Substitutions in a nanobody modelled against a phage tail assembly chaperone

The starting design is a 117-residue nanobody (VHH) set against the phage tail assembly chaperone protein E (or 41 or 14) from Hyphomicrobiales, possibly a single domain of it. All structures and effects here come from comparing computed models, and none has been measured.

Target sequence: MTKKATTANVILDYPFEHDGREISSLSFRRMRAGDTLIGEKYSNEEQAGFALLAVLAGVDLEVIERLDVEDLEKATRGAAPLMGKQGVLTLKQLDARDEYLTE

Starting design: QVQLQESGGGLVQPGGSLRLSCAASGSISSLSSVGWYRQAPGKQRELVAAITFLGSTNYADSVKGRFTISRDNAKNTVYLQMNSLKPEDTAVYYCTAINIVSMKVYWGQGTQVTVSS

Structure prediction before any mutation:
Amino acid sequence: MTKKATTANVILDYPFEHDGREISSLSFRRMRAGDTLIGEKYSNEEQAGFALLAVLAGVDLEVIERLDVEDLEKATRGAAPLMGKQGVLTLKQLDARDEYLTE
Amino acid sequence: QVQLQESGGGLVQPGGSLRLSCAASGSISSLSSVGWYRQAPGKQRELVAAITFLGSTNYADSVKGRFTISRDNAKNTVYLQMNSLKPEDTAVYYCTAINIVSMKVYWGQGTQVTVSS
């Protein structure tokens, strides 16, 4: 089993300005056990997911909410390996490759 | 909670066709990717086809050119058109939905497909 990545940097195809700064990339850290509690703050599954991505990237929730939908998918692909077994399953389904996990 | 119900399985001769349907009860997020998996007796479950919320499709090599996944958002249903069926396609087929933001996974109960003369 290869060593798992500790961070992922996602370059946006559709950068935008937030609080006077250009957001052109997101850098995600590995999900920790405490991060699983983020979803308890939200009744909406999508809001919980956006909040989790925001915490892992160290950005405001609004930054995630303002992503182009293609960049949201790109961000999900980049962050998925950092999010445990469900992240691995998500990535497999987005790529639909039989051999995705051989690395 | 989302519940997935497969239909359209059955017995078919080699070379035949079947169309599987996966209907969701409740609200499936527009941010969901939907996939079809299959499991033959004595084998591990394998991904067959998937369609993302943006409409991109992916297929296992063993089914490329024979199977087509499609999505009807108005009916909240995903389809797997299976053509040129072979005995090795015999399996229980499962529909799966994954919300790509929350990464919650939902599984259907499965529908049997048997390809036999």

Numbering is sequential along each chain, not by an antibody scheme. Target residues are labelled as such, and all others belong to the nanobody. In CDR1, S29 hydrogen-bonds to target E46, L31 packs against target E46, F50 and L72, and S33 hydrogen-bonds to target Q93. In CDR2, F53 and L54 cover target V69 and E73. CDR3 lays I98, V101 and M103 on the target's helices, while S102 and Y106 hydrogen-bond to target E45. Each mutant is made from, and compared with, the best design so far, called the working design.

Should L31→E/S33→T/L54→P be made, recognition of the target is predicted to deteriorate. The mutant has no reliable pose, so its contacts are unknown. A carboxylate at 31 would face acidic target E46 and hydrophobic target F50, and proline at 54 could distort CDR2, but neither can be blamed individually.

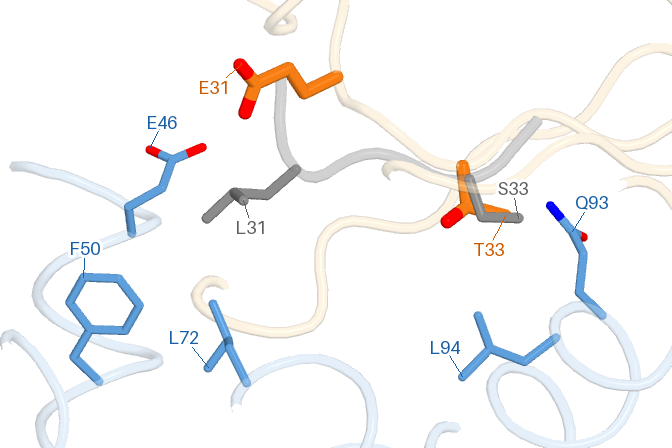
L31→E and S33→T laid onto the earlier pose near target E46, F50, L72, Q93 and L94, with old side chains gray, new ones orange and target residues blue. In every panel, a dashed line is a polar contact in that particular model; some don't hold up in repeat predictions, and the text doesn't count them.

The L31→Y/T52→H/I98→S mutant is a weaker predicted binder than the working design. Again no placement can be trusted. The lost side chains include T52, which lay against target L94, and I98, which covered target L89, T90 and Q93; serine probably offers that helix too little nonpolar surface.

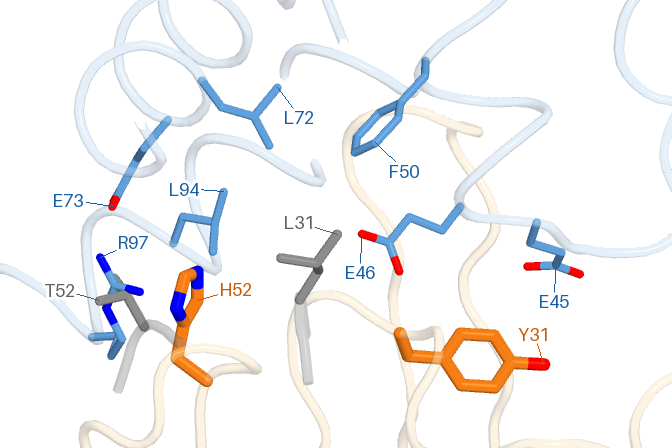
T52→H and L31→Y with target E45, E46, F50, L72, E73, L94 and R97.

Computed affinity following A50→V/Y59→L/Y106→N turns out essentially unchanged. V50 adds target A96 to its contact with target Q93, L59 gives up a marginal contact, and N106 loses the hydrogen bond to target E45. Gains and losses may cancel, and the starting design is retained.

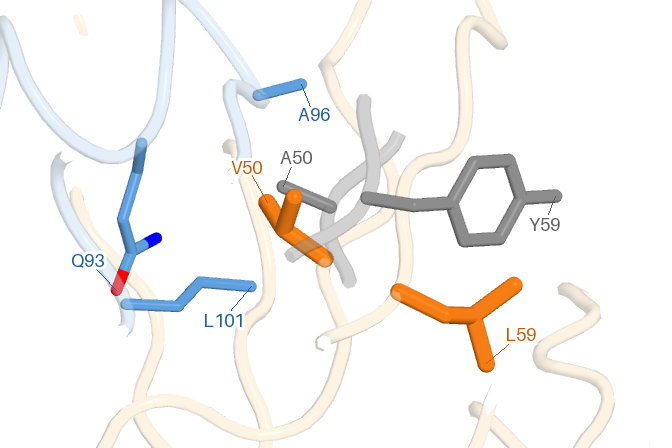
A50→V and Y59→L with target Q93, A96 and L101.

Against the working design, S29→A likely wins on predicted binding. Removing the hydroxyl ends a hydrogen bond to target E46, and the pose shifts. S33 leaves target Q93 and L31 leaves target L72, while S33, L47 and A50 all engage target R97. The benefit seems to lie in this new seating, since alanine itself makes no steady contact. A29 is carried forward.

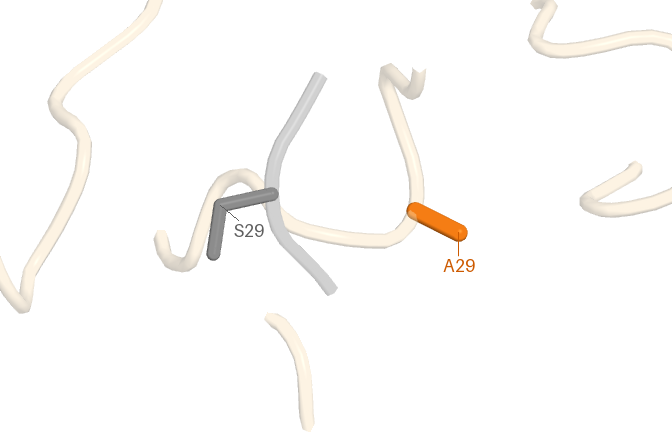
S29→A, with the old binder laid onto the new pose and no target residue close enough to be drawn.

With T96→Q, the mutant outperforms the working design in the models. Threonine hydrogen-bonded only to target R97, whereas glutamine bonds to both target Q93 and R97, plausibly because its amide reaches farther and can both donate and accept. N99 also gains a bond to target E46, although N58 loses several contacts. Q96 is kept.

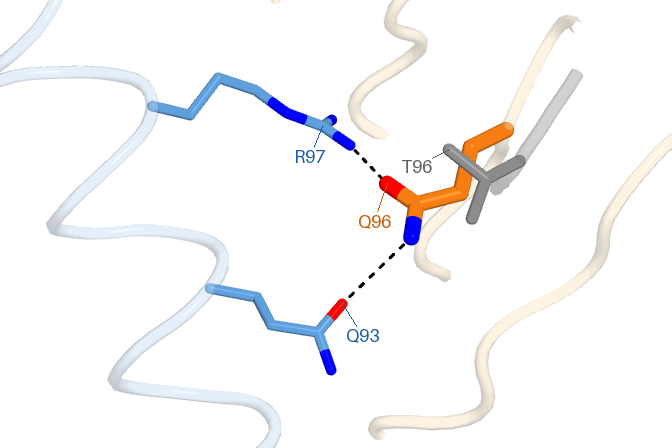
T96→Q with target Q93 and R97.

Should L31→F be made, predicted recognition deteriorates sharply. Leucine packed against target E46, and with phenylalanine no dependable pose emerges. The rigid ring may not be accommodated in this background, though there are no contacts to confirm that.

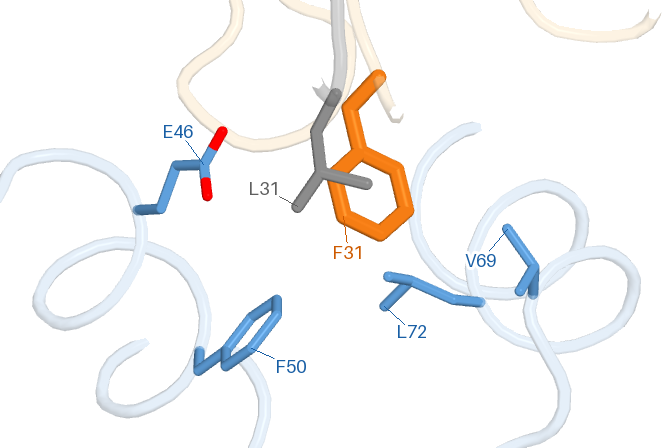
L31→F with target E46, F50, V69 and L72.

The S33→D/N58→S/V105→Y mutant, set against the working design, is a stronger predicted binder. D33 keeps the backbone hydrogen bond to target R97 and packs on target L94, despite lying near the like charge of target E73. Y105 extends from target T90 to Q93. S58 touches target T102 as well as L101, and Y59 and K64 gain hydrogen bonds to target T102. A smaller residue at 58 may let the target's C-terminal loop draw closer, but the credit cannot be divided. All three are adopted.

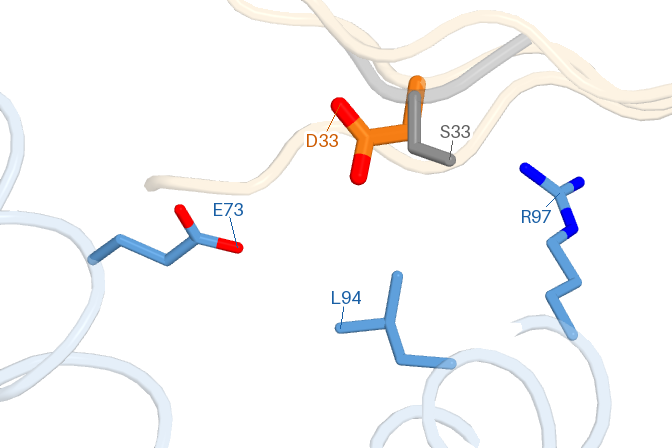
S33→D with target E73, L94 and R97.

Modelled affinity following F53→Q/I100→T/Y106→F turns out much lower. Q53 abandons the ring's packing on target V69 and E73, and F106, lacking a hydroxyl, still touches target E45 but cannot hydrogen-bond to it. T100 preserves the backbone bond to target T76 and gains target L94. Several CDR1 contacts with target E46 also vanish, suggesting a wider loosening.

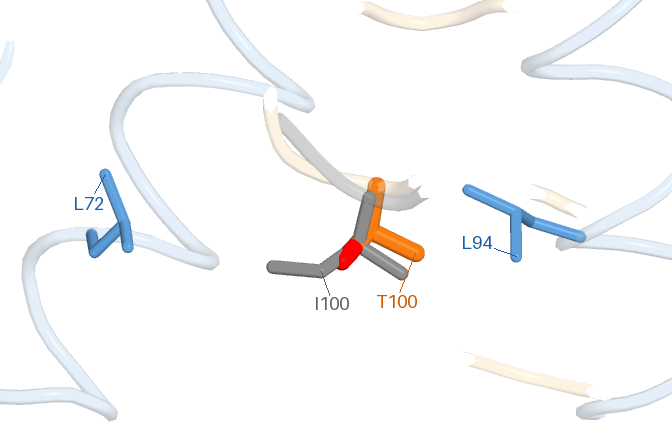
I100→T with target L72 and L94.

Against the working design, L31→G likely loses on computed binding. Leucine packed on target E46 and F50 and made a backbone hydrogen bond to the former; glycine only grazes that glutamate. A29 and S30 also release target E46, so the side chain at 31 appears to steady the surrounding loop.

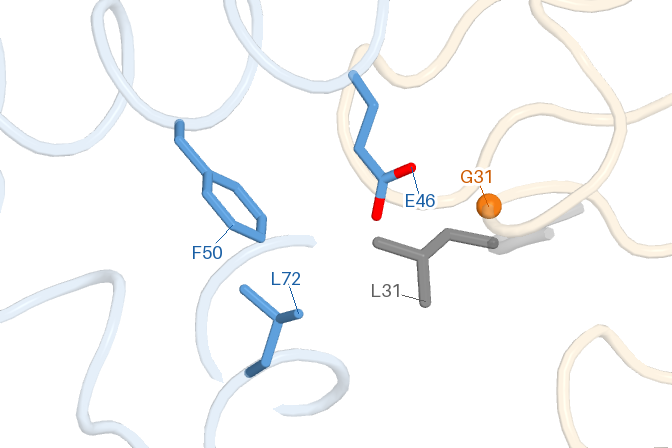
L31→G with target E46, F50 and L72.

With S58→T, the mutant is predicted to underperform the working design. Threonine retains target L101 but loses target T102, the hydrogen bonds from Y59 and K64 to that residue disappear, and so does the backbone bond from D33 to target R97. One added methyl may be enough to displace the target's terminal loop.

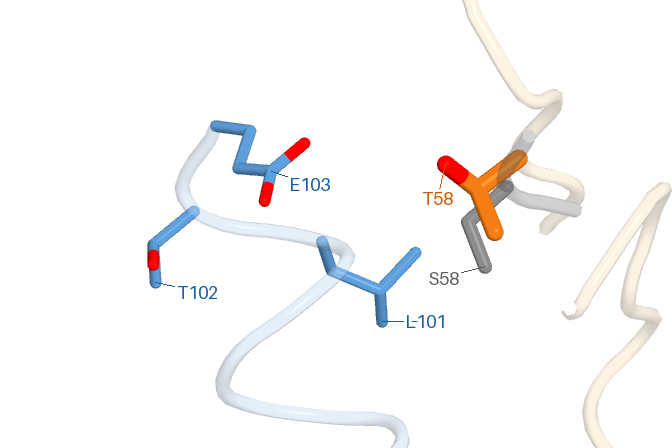
S58→T with target L101, T102 and E103.

Should S58→N/Q96→T/I98→V be made, recognition is expected to deteriorate greatly. N58 loses target T102, as does the Y59 backbone. T96 no longer hydrogen-bonds to target Q93 or R97, and V98 keeps only target L94 from a patch that also included those two residues. The helix and the loop after it thus lose contacts together.

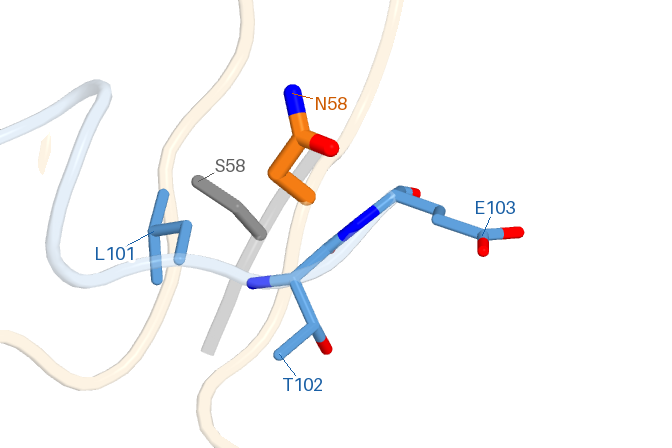
S58→N with target L101, T102 and E103.

The Y59→I mutant is a weaker modelled binder than the working design. The backbone-to-backbone hydrogen bond from position 59 to target T102 goes, along with the bonds from K64 to target T102 and E103. Because the contact at 59 ran through the main chain, tyrosine probably contributes by holding the strand in a suitable shape.

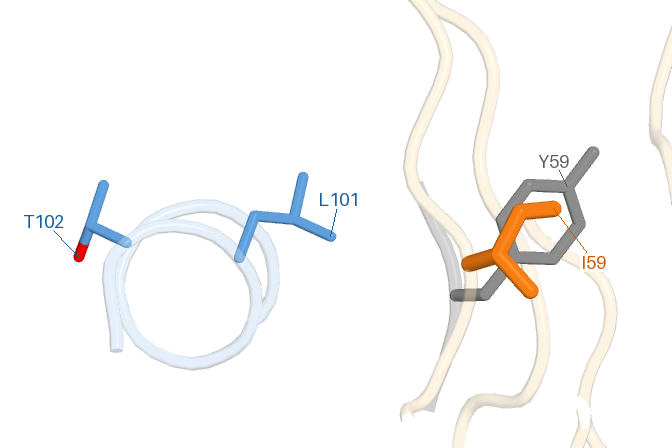
Y59→I with target L101 and T102.

Predicted affinity following V34→M/S58→N/Q96→T turns out far lower. Position 34 had little contact and now has no steady one. N58 trades target T102 for target Y100, Y59 loses its backbone bond, and T96 disengages. A new salt bridge from D33 to target R97 does not compensate. Both mutants that restore N58 and T96 fare badly, implicating that pair without separating its members.

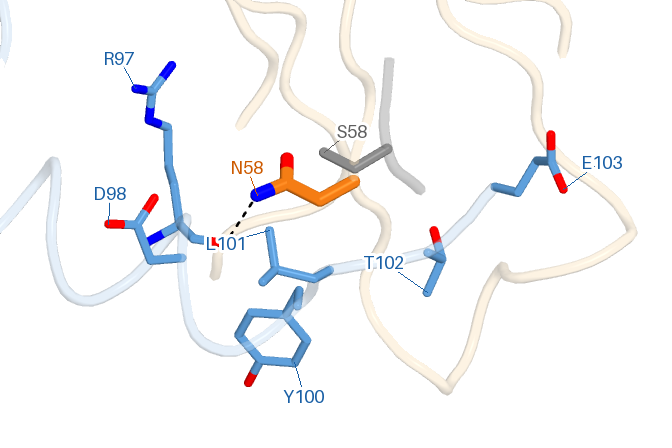
S58→N with target R97, D98, Y100, L101, T102 and E103.

Against the working design, Q96→L likely loses on modelled binding. Leucine is similar in size to glutamine but has no amide, and the hydrogen bonds to target Q93 and R97 give way to a faint touch on the former. D33 forms a salt bridge with target R97, yet Y59 and K64 lose their bonds to target T102. This site appears to need polarity as well as reach.

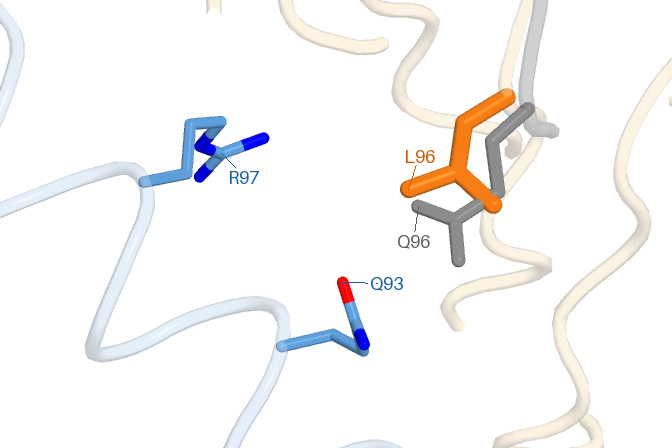
Q96→L with target Q93 and R97.

With G35→P/L54→D/V101→F, the mutant falls far short of the working design in prediction. P35 makes no steady contact and may strain its strand. D54 forfeits packing on target V69 and puts a negative charge toward an acidic region. Valine at 101 sat against target G49 and F50, whereas phenylalanine lies on target E46, F50 and L72, perhaps because the space over the glycine is too tight. Any of these could contribute.

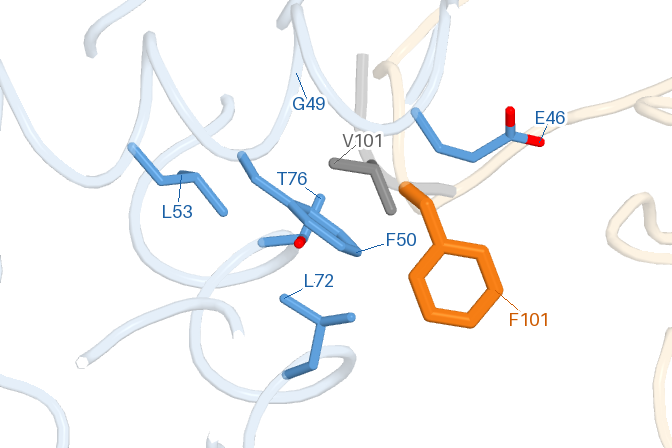
V101→F with target E46, G49, F50, L53, L72 and T76.

Should L31→F/G35→T/I98→V be made, predicted recognition improves. F31 keeps leucine's contacts with target E46 and F50 and adds target L72. T35, like glycine, only brushes target R97, and V98 retains just target L94. Target R97 exchanges its hydrogen bonds to Q96 and the D33 backbone for a salt bridge with D33 and packing on A50. L31→F alone was strongly unfavorable in an earlier background, so the ring's fit evidently depends on these partners or on the substitutions adopted since. This mutant becomes the working design.

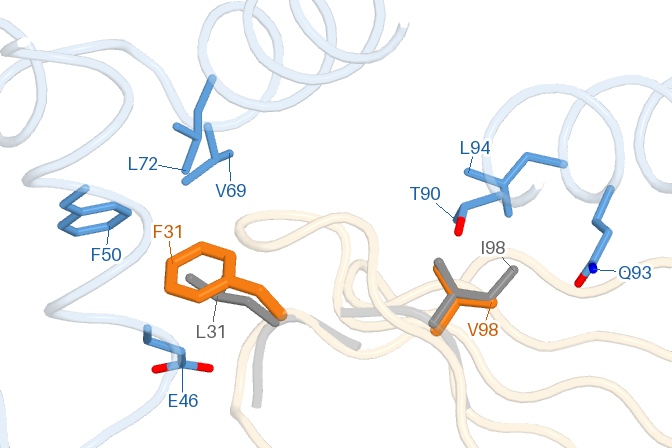
L31→F and I98→V with target E46, F50, V69, L72, T90, Q93 and L94.

The F53→N/S58→K/Y105→N mutant, set against the working design, is a much weaker predicted binder. K58 keeps serine's packing and adds a salt bridge to target D98. However, N53 leaves target E73, and N105 replaces packing on target T90 and Q93 with a hydrogen bond to the threonine. The new polar contacts apparently do not repay the loss of two aromatic rings.

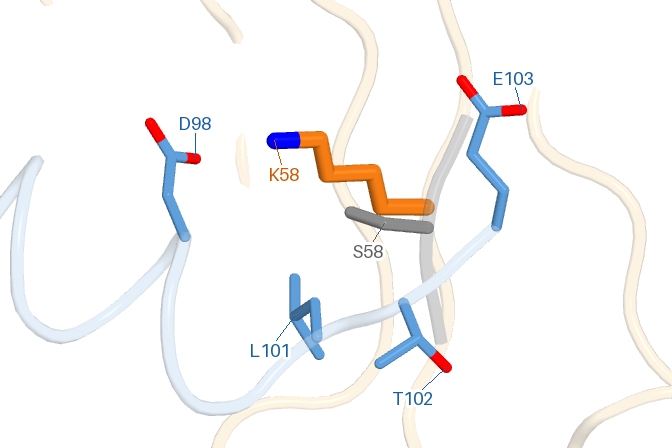
S58→K with target D98, L101, T102 and E103.

Computed affinity following L54→F/S102→A/Y105→W turns out lower. The larger side chains touch more of the target, F54 adding target E70 and E73 and W105 adding target L89. But A102 cannot hydrogen-bond to target E45, I100 loses its backbone bond to target T76, and S58 slips from target T102. Broader packing seems not to offset these losses.

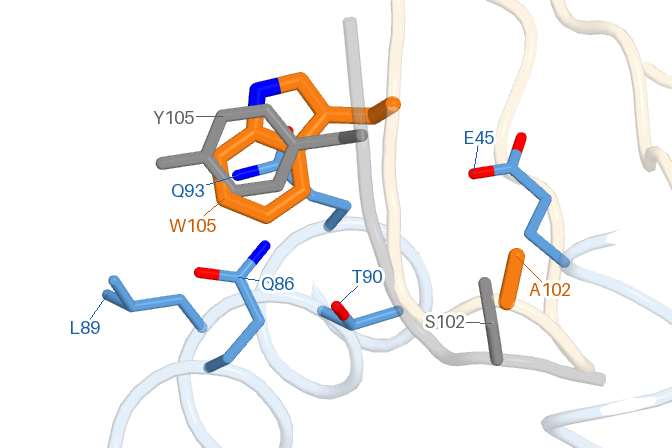
Y105→W and S102→A with target E45, Q86, L89, T90 and Q93.

Against the working design, F31→I/A50→G/V98→A likely loses heavily on predicted binding. I31 gives up target L72 and the backbone bond to target E46. G50 loses its packing on target R97, A98 scarcely reaches target L94, and M103 also leaves that leucine. All three side chains shrink, which probably leaves the interface underfilled.

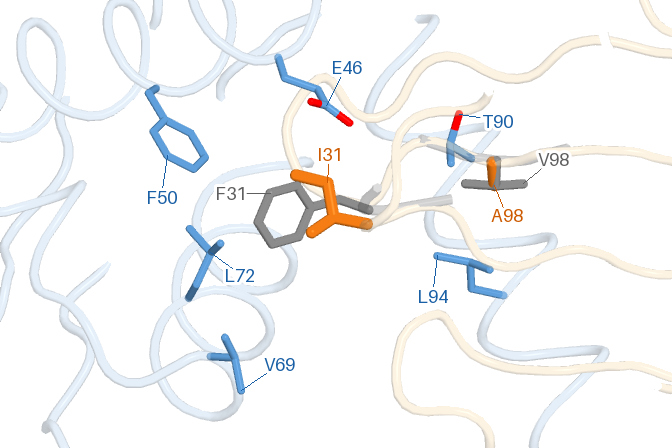
F31→I and V98→A with target E46, F50, V69, L72, T90 and L94.

The best design overall carries S29→A/L31→F/S33→D/G35→T/N58→S/T96→Q/I98→V/V105→Y. It is predicted to bind far better than the starting design, and its interface is modelled with confidence.

Final design: QVQLQESGGGLVQPGGSLRLSCAASGSIASFSDVTWYRQAPGKQRELVAAITFLGSTSYADSVKGRFTISRDNAKNTVYLQMNSLKPEDTAVYYCQAVNIVSMKYYWGQGTQVTVSS

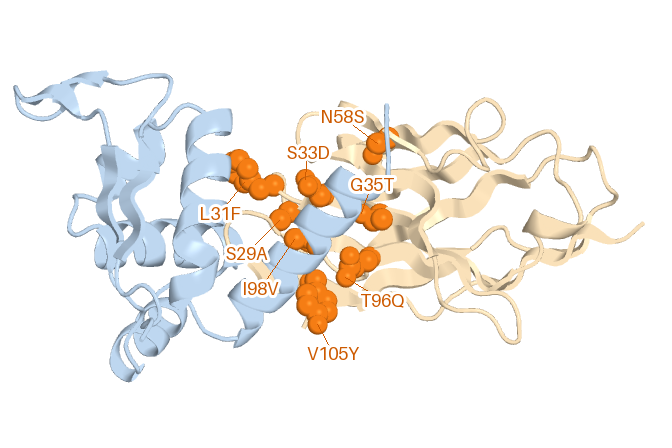
The final complex, with the target pale blue, the nanobody pale orange and side chains that differ from the start as orange spheres.

On this target, the predictions favor hydrophobic packing bordered by well-placed polar groups. F31 and V101 cover target F50, with the ring at 31 suitable only in the right background. F53 and L54 rest on target E73 and V69, and V98, M103 and Y105 cover the helix bearing target T90 to L94. Among polar contacts, the models favor glutamine at 96 for target Q93, aspartate at 33 for target R97, hydroxyls at 102 and 106 for target E45, and backbone bonds to target E46 and T76. Serine at 58 and tyrosine at 59, with K64, hold the target's terminal loop, and alanine at 29 is preferred to serine.

The predictions argue against glycine at 31, threonine at 58, isoleucine at 59, and leucine or threonine at 96, each judged in isolation. With less certainty, since the evidence comes from combined substitutions, they also disfavor small polar replacements for F53, L54 or Y105, proline at 35 or 54, a bulky ring at 101, and shrinking several packing side chains at once.